# Tuning a nanobody against a peptidase propeptide domain-containing protein

The target is a peptidase propeptide domain-containing protein from Pseudomonadota, possibly just one domain of it: MIDNDTALEIARKRAEENGWPFGEPVWIEYRPGWLGRSGRFEIETSAGMLGSKSLFEIDAATGQILSAAYIPR

The starting nanobody, numbered sequentially rather than by an antibody scheme: QVQLVESGGGLVQPGGSLRLSCAASRSLSSFMYVGWYRQAPGKERESVASHSRFSGTYYADSVKGRFTISRDNAKNTVYLQMNSLKPEDTAVYYCTTVERGSGEISWGQGTQVTVSS

A model of the two together, with the target as the first chain:
């Protein structure tokens, strides 16, 4: 299972690739798996830009990005 | 595929009130973001109000204290209460969601709000 810092780095790299803002404040929470499924990290940041969001879900076992979205201001 | 249907727009005098509704085709718990955007003629679309899990509720400075986002989970509906309306609030208002698990962004068709004397 990857840790918080690894999940944050994966999300940050995706944001850089897409030109999305990523920086403080950053929210991260691990959500454990269910019925033998691996858990996932949920990540959100606005990077201080009010009204916009970068949002990620990352597989905690593999580091695969399960979802990524950007909501502009 | 999520479907979002806005309603509640119309013509209102300055100082008036309207409540916009956005009926979603899925439980609101399936979204990690819900929000309202608006677009006035000749302007860029802008975020007006939103809610996400970690950062909570956001309002644009131009609407703070006048607009309130809320929800009714039993009806799968998001609301925007708009009070003390001004001509500058004239726009098409869109409901927007981001689906948990897929990251898919969905937009409604929009509802027109016109504030004029």
């Amino acid at each position: 299972m990857i840790d918080n810092d690894t999940a944050l780095e994966i999300a940050r790299k995706r944001a850089e690739e897409n030109g999305w803002p990523f920086g403080e404040p950053v929210w991260i929470e691990y959500r454990p798996g269910w019925l033998g499924r691996s858990g996932r990290f949920e990540i959100e940041t606005s990077a201080g830009m009010l009204g916009s969001k970068s949002l990620f879900e990352i597989d905690a076992a593999t580091g695969q990005i399960l979802s990524a979205a950007y909501i502009p201001r | 595929q999520v479907q979002l249907v806005e309603s509640g727009g119309g013509l209102v005098q300055p100082g008036g009130s309207l409540r916009l509704s956005c009926a979603a085709s899925r439980s609101l718990s399936s979204f990690m973001y819900v929000g309202w955007y608006r677009q006035a003629p000749g302007k860029e679309r802008e975020s007006v109000a939103s809610h996400s899990r970690f950062s909570g509720t956001y309002y644009a400075d131009s609407v703070k204290g006048r607009f309130t986002i809320s929800r009714d989970n039993a009806k799968n509906t998001v609301y925007l209460q708009m009070n003390s309306l001004k001509p500058e609030d004239t726009a098409v208002y869109y409901c927007t969601t981001v689906e948990r698990g897929s990251g898919e962004i969905s937009w409604g068709q929009g509802t027109q709000v016109t504030v004029s004397s």

All structures and binding outcomes here are computed predictions, with no experiment behind them.

## 1. Thr96→Trp

The Thr96→Trp variant is one to drop, as it is predicted to bind far worse. Threonine, at the base of CDR3, only grazes the target's Ile71. Tryptophan reaches the neighbouring Pro72, but the binder's Tyr37 and Ile105 come off Ile71, and its Tyr33 comes off target Lys53. The large ring probably wedges apart surfaces that already fit.

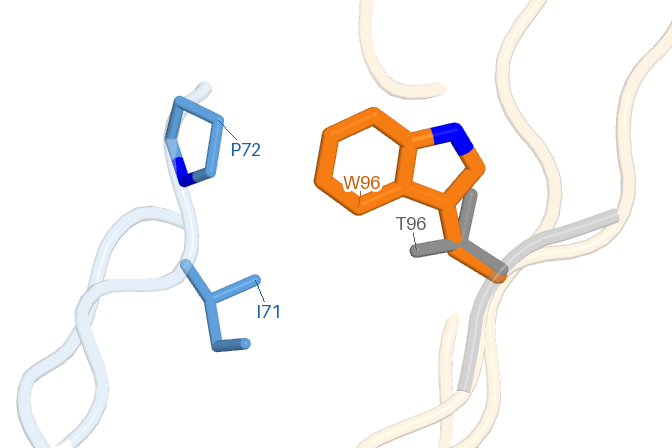
Thr96→Trp beside target Ile71 and Pro72, with the old side chain gray, the new one orange and the target's residues blue. Each close-up shows one of several predicted models, with close polar atoms joined by dashes; a bond that most other predictions lack is treated as absent in the text.

## 2. Tyr58→Trp

The call for Tyr58→Trp is that predicted binding stays flat. Either ring at this CDR2 position lies against the target's loop residues Leu50 and Gly51. Tryptophan adds a hydrogen bond to the backbone of target Met49, and binder Ser52 meets target Lys53, to no evident benefit. The parent sequence keeps tyrosine.

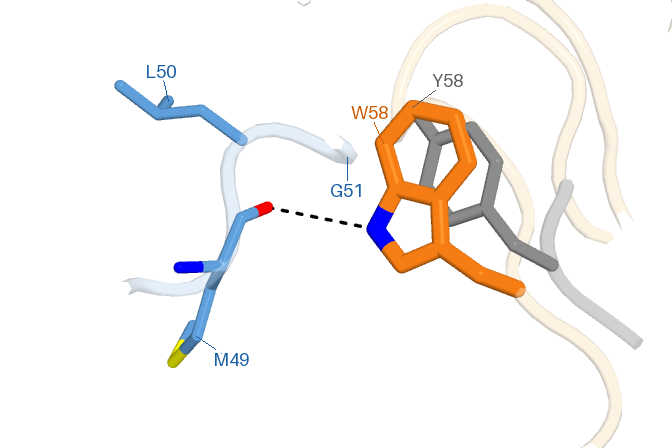
Tyr58→Trp with target Met49, Leu50 and Gly51.

## 3. Gly101→Lys

With Gly101→Lys, the modelled complex is likely looser than with the parent sequence. This CDR3 glycine makes a backbone hydrogen bond to target Glu57, whereas lysine loses it and only brushes target Leu66 and Ser67. The binder's Arg100 gains contact with Glu57 and a backbone hydrogen bond to Ser67, which suggests that the loop shifts to accommodate a side chain.

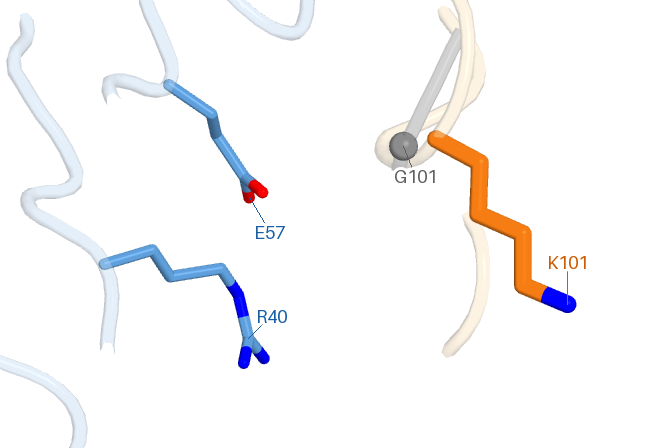
Gly101→Lys with target Arg40 and Glu57.

## 4. Gly101→Tyr

The Gly101→Tyr candidate is dropped, with weaker binding predicted. Tyrosine rests against target Leu66 and trades the backbone bond to target Glu57 for one to Ser67. Farther away, the binder's Tyr37 exchanges target Ile71 for Arg73, and its Arg53 loses a salt bridge to target Glu29. The new contacts seem to come at the expense of the overall fit.

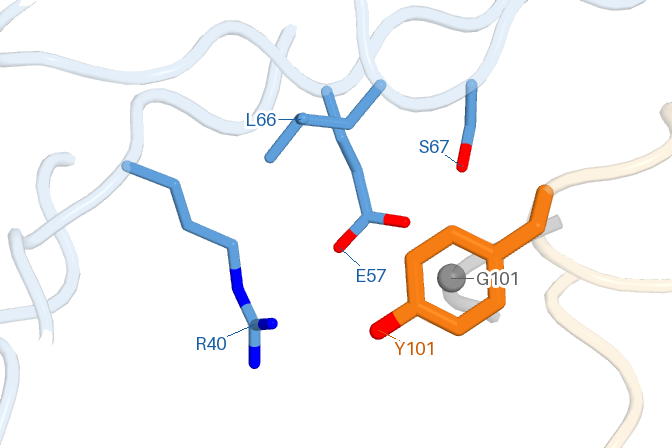
Gly101→Tyr with target Arg40, Glu57, Leu66 and Ser67.

## 5. Ser102→Thr

For Ser102→Thr, predicted binding is up, and the change enters the parent sequence. Serine in this part of CDR3 just skims target Ser67, and threonine adds equally faint contact with target Glu57 and Leu66. These contacts hardly explain the gain. A side chain branched at the β carbon may steady the loop, though that is conjecture.

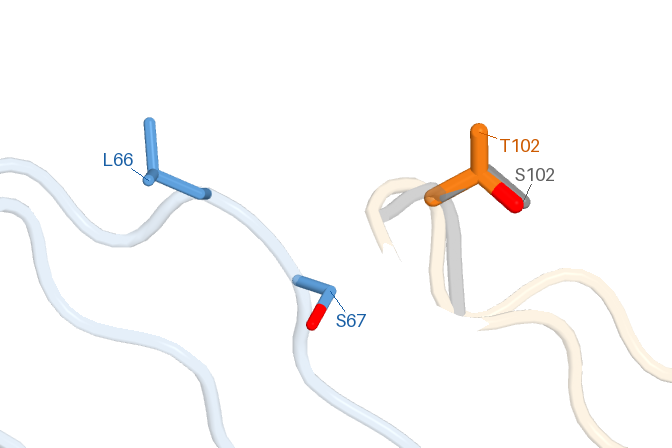
Ser102→Thr with target Leu66 and Ser67.

## 6. Ile105→Tyr

The complex bearing Ile105→Tyr is expected to be far looser than that of the parent sequence. Both residues at this CDR3 position lie against target Ile71, but with tyrosine the binder's framework residue Tyr37 loses its own hold on Ile71. A new hydrogen bond from binder Tyr58 to target Arg73 does not compensate. The ring probably crowds a shared hydrophobic patch.

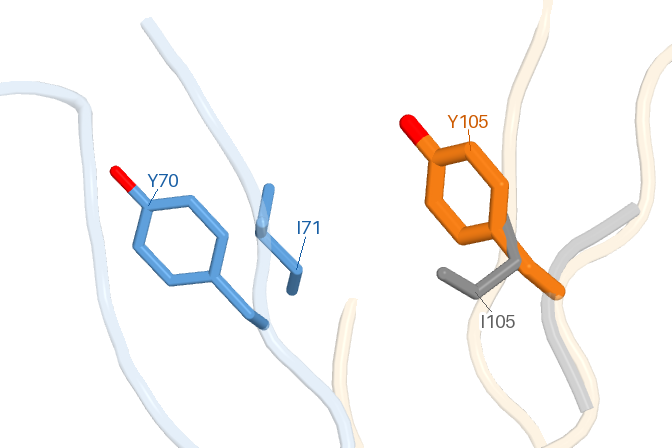
Ile105→Tyr with target Tyr70 and Ile71.

## 7. Arg100→Asn

The Arg100→Asn variant is set aside, since it is predicted to bind worse. The CDR3 arginine forms a salt bridge with target Glu42 while sitting near the positive charge of target Arg31. Asparagine removes both interactions and scarcely reaches target Glu57. The attraction appears to be worth more than the repulsion costs.

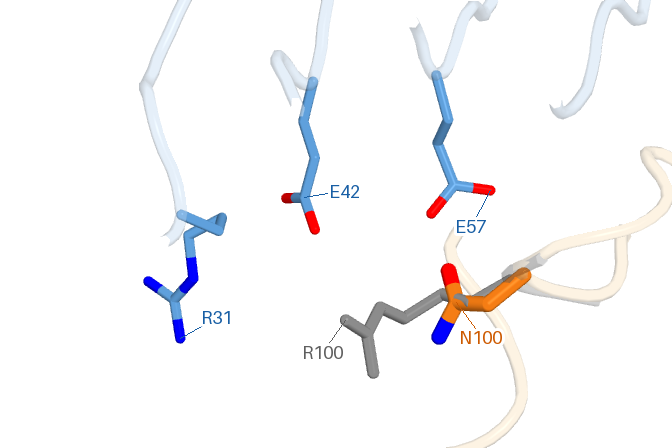
Arg100→Asn with target Arg31, Glu42 and Glu57.

## 8. Ser52→Glu

The call for Ser52→Glu is that predicted binding is sharply down. In CDR2, serine hydrogen-bonds to target Glu44. Glutamate gains a salt bridge with target Lys53 but puts a negative charge beside Glu44, while the binder's Tyr33 and Tyr37 lose contact with target Lys53 and Ile71, respectively. Repulsion and extra length probably outweigh the new ion pair.

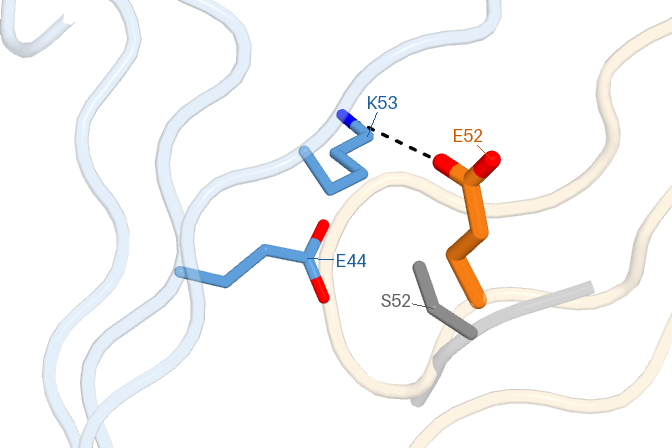
Ser52→Glu with target Glu44 and Lys53.

## 9. Gly101→Arg

With Gly101→Arg, the computed complex is much looser than with the parent sequence. The backbone bond to target Glu57 disappears, and the new positive charge lands near target Arg40. Binder Arg100 picks up a salt bridge with Glu57 and a backbone bond to target Ser67 without rescuing the candidate. Repulsion may compound the cost of losing glycine.

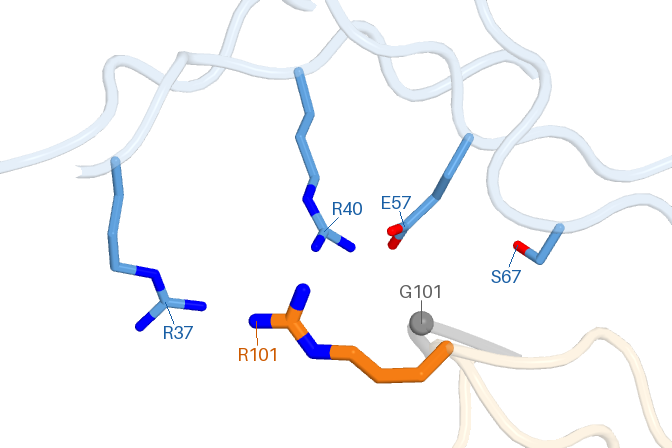
Gly101→Arg with target Arg37, Arg40, Glu57 and Ser67.

## 10. Gly101→Ile

The Gly101→Ile variant is dropped, with far worse binding predicted. Isoleucine forfeits the backbone bond and makes only glancing contact with target Glu57, Leu66 and Ser67. Charged, aromatic and aliphatic replacements all lose that bond, so the likely common cause is that the loop needs glycine's small size or backbone freedom.

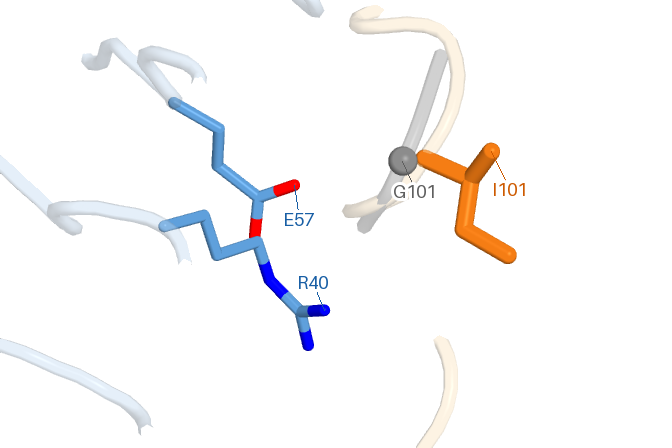
Gly101→Ile with target Arg40 and Glu57.

## 11. Tyr33→Ser

For Tyr33→Ser, predicted binding falls steeply. The CDR1 tyrosine lies against target Lys53 and Ile71, while serine hardly reaches target Leu55 and Ile71. Binder Ile105 also comes away from Ile71. New polar contacts from the binder's Ser52 and Arg100 apparently cannot replace the lost nonpolar packing.

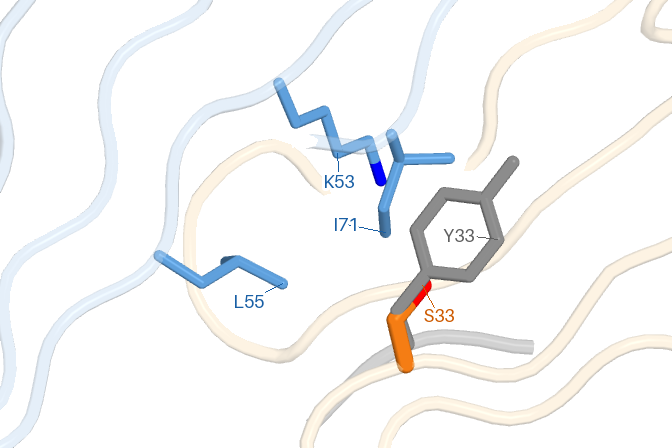
Tyr33→Ser with target Lys53, Leu55 and Ile71.

## 12. Thr102→Pro

The complex bearing Thr102→Pro is predicted to be far looser than that of the parent sequence. Of threonine's light contacts, proline retains only target Ser67. Elsewhere, the binder's Tyr37 shifts from target Ile71 to Pro72, its Ser55 loses a backbone bond to target Glu44, and its Tyr58 leaves target Leu50. Proline's constrained backbone may reshape CDR3 enough to reseat the nanobody.

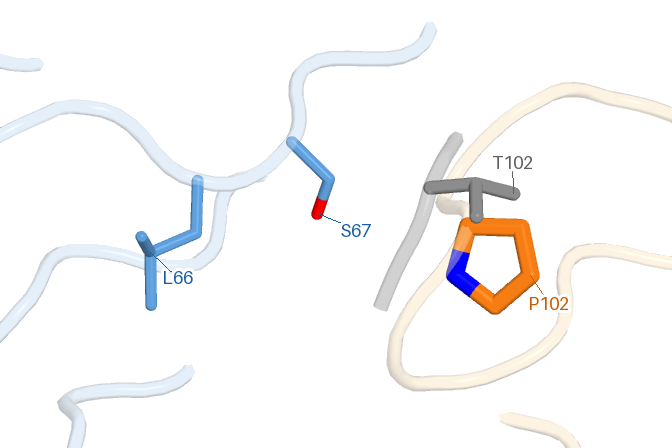
Thr102→Pro with target Leu66 and Ser67.

## 13. Ser52→Ala

The Ser52→Ala candidate brings no predicted gain or loss, so serine stays. Alanine gives up the hydrogen bond to target Glu44 and sits against target Lys53. Set beside the glutamate result, this suggests that being small and uncharged matters more here than carrying a hydroxyl.

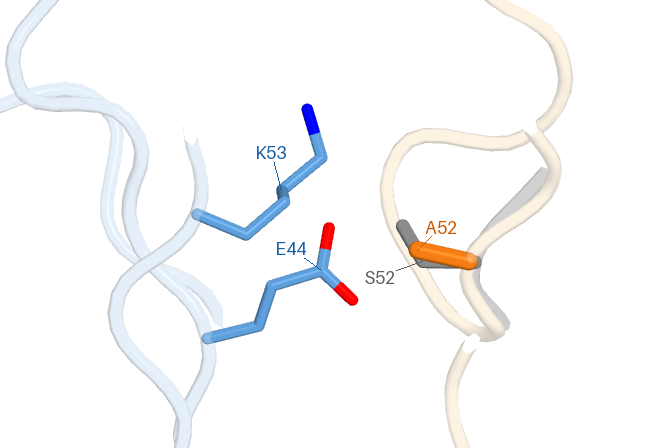
Ser52→Ala with target Glu44 and Lys53.

## 14. Ile105→Thr

The call for Ile105→Thr is a large drop in predicted binding. Threonine keeps isoleucine's branching but is shorter and more polar, and it only grazes target Ile71. The binder's framework Ser47 also loses contact with target Arg73. Branching alone seems insufficient without enough hydrophobic surface to cover Ile71.

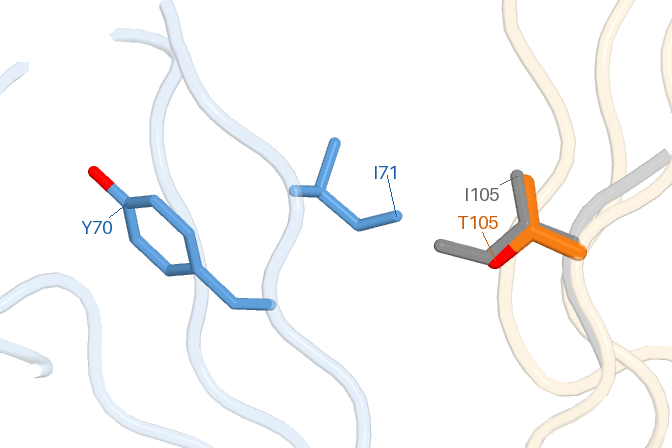
Ile105→Thr with target Tyr70 and Ile71.

## 15. Phe54→Leu

With Phe54→Leu, the modelled complex is likely tighter, and the change joins Thr102 in the parent sequence. Leucine at this CDR2 position keeps phenylalanine's contacts with target Trp27, Glu29, Glu42 and Glu44, including the backbone bond to Glu44. It also reaches target Ile43, although binder Val98 leaves target Leu55. The smaller, nonplanar side chain may nestle against these strands better than a flat ring.

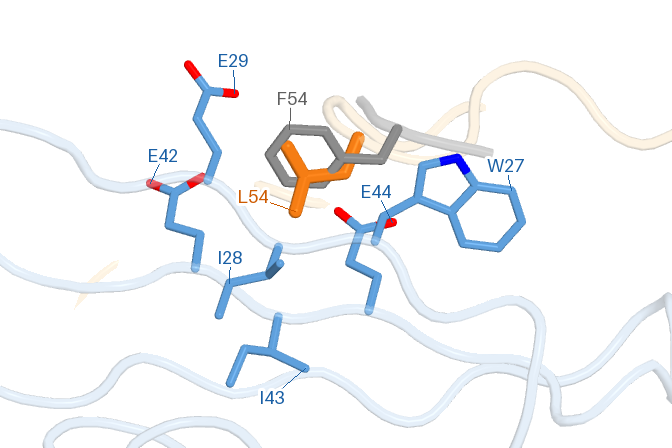
Phe54→Leu with target Trp27, Ile28, Glu29, Glu42, Ile43 and Glu44.

## 16. Tyr58→Asp

The Tyr58→Asp variant is one to drop, as it is expected to bind worse. Aspartate still meets target Leu50 but no longer Gly51, and the binder's Leu54 and Ser55 lose their backbone bonds to target Glu44. A short, charged group probably covers this target loop less well than either aromatic ring.

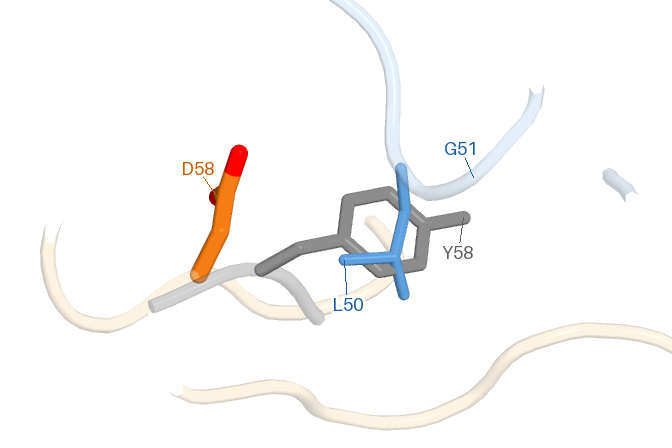
Tyr58→Asp with target Leu50 and Gly51.

## 17. Tyr33→Val

For Tyr33→Val, predicted binding is about level, and tyrosine is retained. Valine holds on to target Lys53 and exchanges Ile71 for Leu55, where binder Val98 also replaces binder Met32. The CDR2 backbone bonds to target Glu44 go without a net penalty. Given the serine result, the position seems to need nonpolar bulk more than a ring as such.

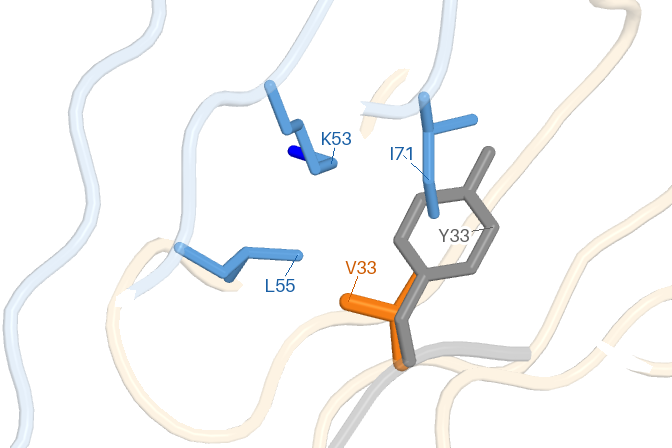
Tyr33→Val with target Lys53, Leu55 and Ile71.

## 18. Ile105→Leu

The complex bearing Ile105→Leu is computed to be looser than that of the parent sequence. Leucine has the same volume as isoleucine, yet firm contact with target Ile71 gives way to a light touch on Tyr70 and Ile71. Binder Ser47 leaves target Arg73, and binder Leu54 loses its backbone bond to target Glu44. Shape appears to count here as well as hydrophobicity.

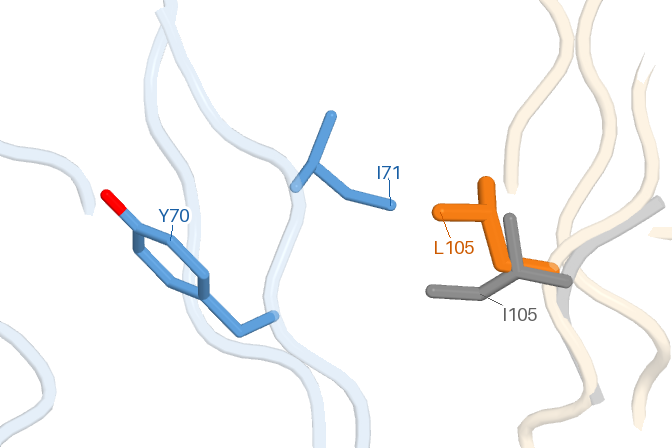
Ile105→Leu with target Tyr70 and Ile71.

## 19. Gly103→Arg

The Gly103→Arg candidate is discarded, with much weaker binding predicted. This CDR3 glycine skims the target strand at Ser67, Ala68 and Ala69. Arginine presses more firmly on Ser67, but binder Ser47 loses target Arg73, and the CDR2 backbone bonds to target Glu44 break. The Tyr33→Val candidate tolerates losing those bonds, so crowding or loop strain may be the larger problem.

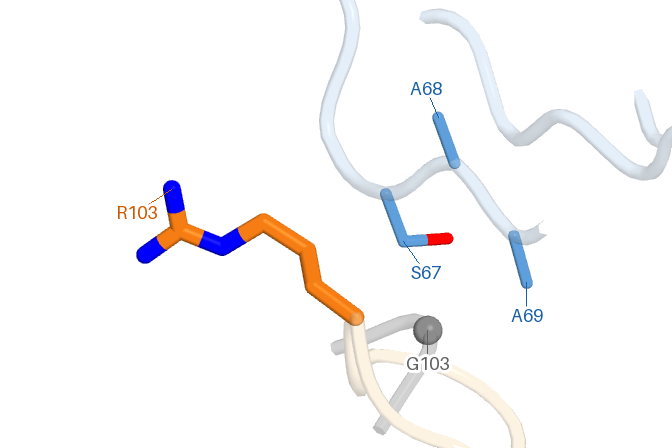
Gly103→Arg with target Ser67, Ala68 and Ala69.

## The best design and what the target wants

The best design carries Phe54→Leu/Ser102→Thr. It is predicted to bind far better than the starting nanobody, and its interface is modelled with confidence.

Its sequence is: QVQLVESGGGLVQPGGSLRLSCAASRSLSSFMYVGWYRQAPGKERESVASHSRLSGTYYADSVKGRFTISRDNAKNTVYLQMNSLKPEDTAVYYCTTVERGTGEISWGQGTQVTVSS

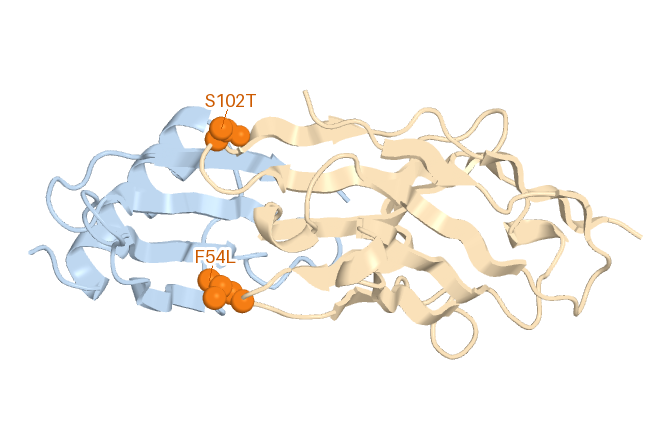
The whole final complex, with the target pale blue, the binder pale orange and the Phe54→Leu/Ser102→Thr side chains as orange spheres.

The predictions favor a closely fitted hydrophobic cluster around target Ile71, built from the binder's Tyr33, Tyr37, Val98 and Ile105. Position 105 prefers isoleucine to tyrosine, threonine and even leucine. Position 33 accepts tyrosine or valine but not serine, and nearby position 96 does far better with threonine than with bulky tryptophan.

In CDR2, they favor leucine over phenylalanine at 54, a small neutral residue at 52 beside target Glu44, and an aromatic ring at 58 over target Leu50 and Gly51. The binder's Arg53 pairs with target Glu29 and Glu42, and its Ser55 hydrogen-bonds to target Glu44 and Lys53, though neither position is varied here.

In CDR3, the models prefer arginine at 100 to pair with target Glu42, followed by glycine, threonine and glycine at 101 to 103. They argue against large side chains in place of those glycines, proline between them, and new charges beside like charges on the target, as at binder positions 52 and 101. Overall, the predictions favor modest adjustments of shape over extra bulk that gains a local contact while disturbing the existing fit.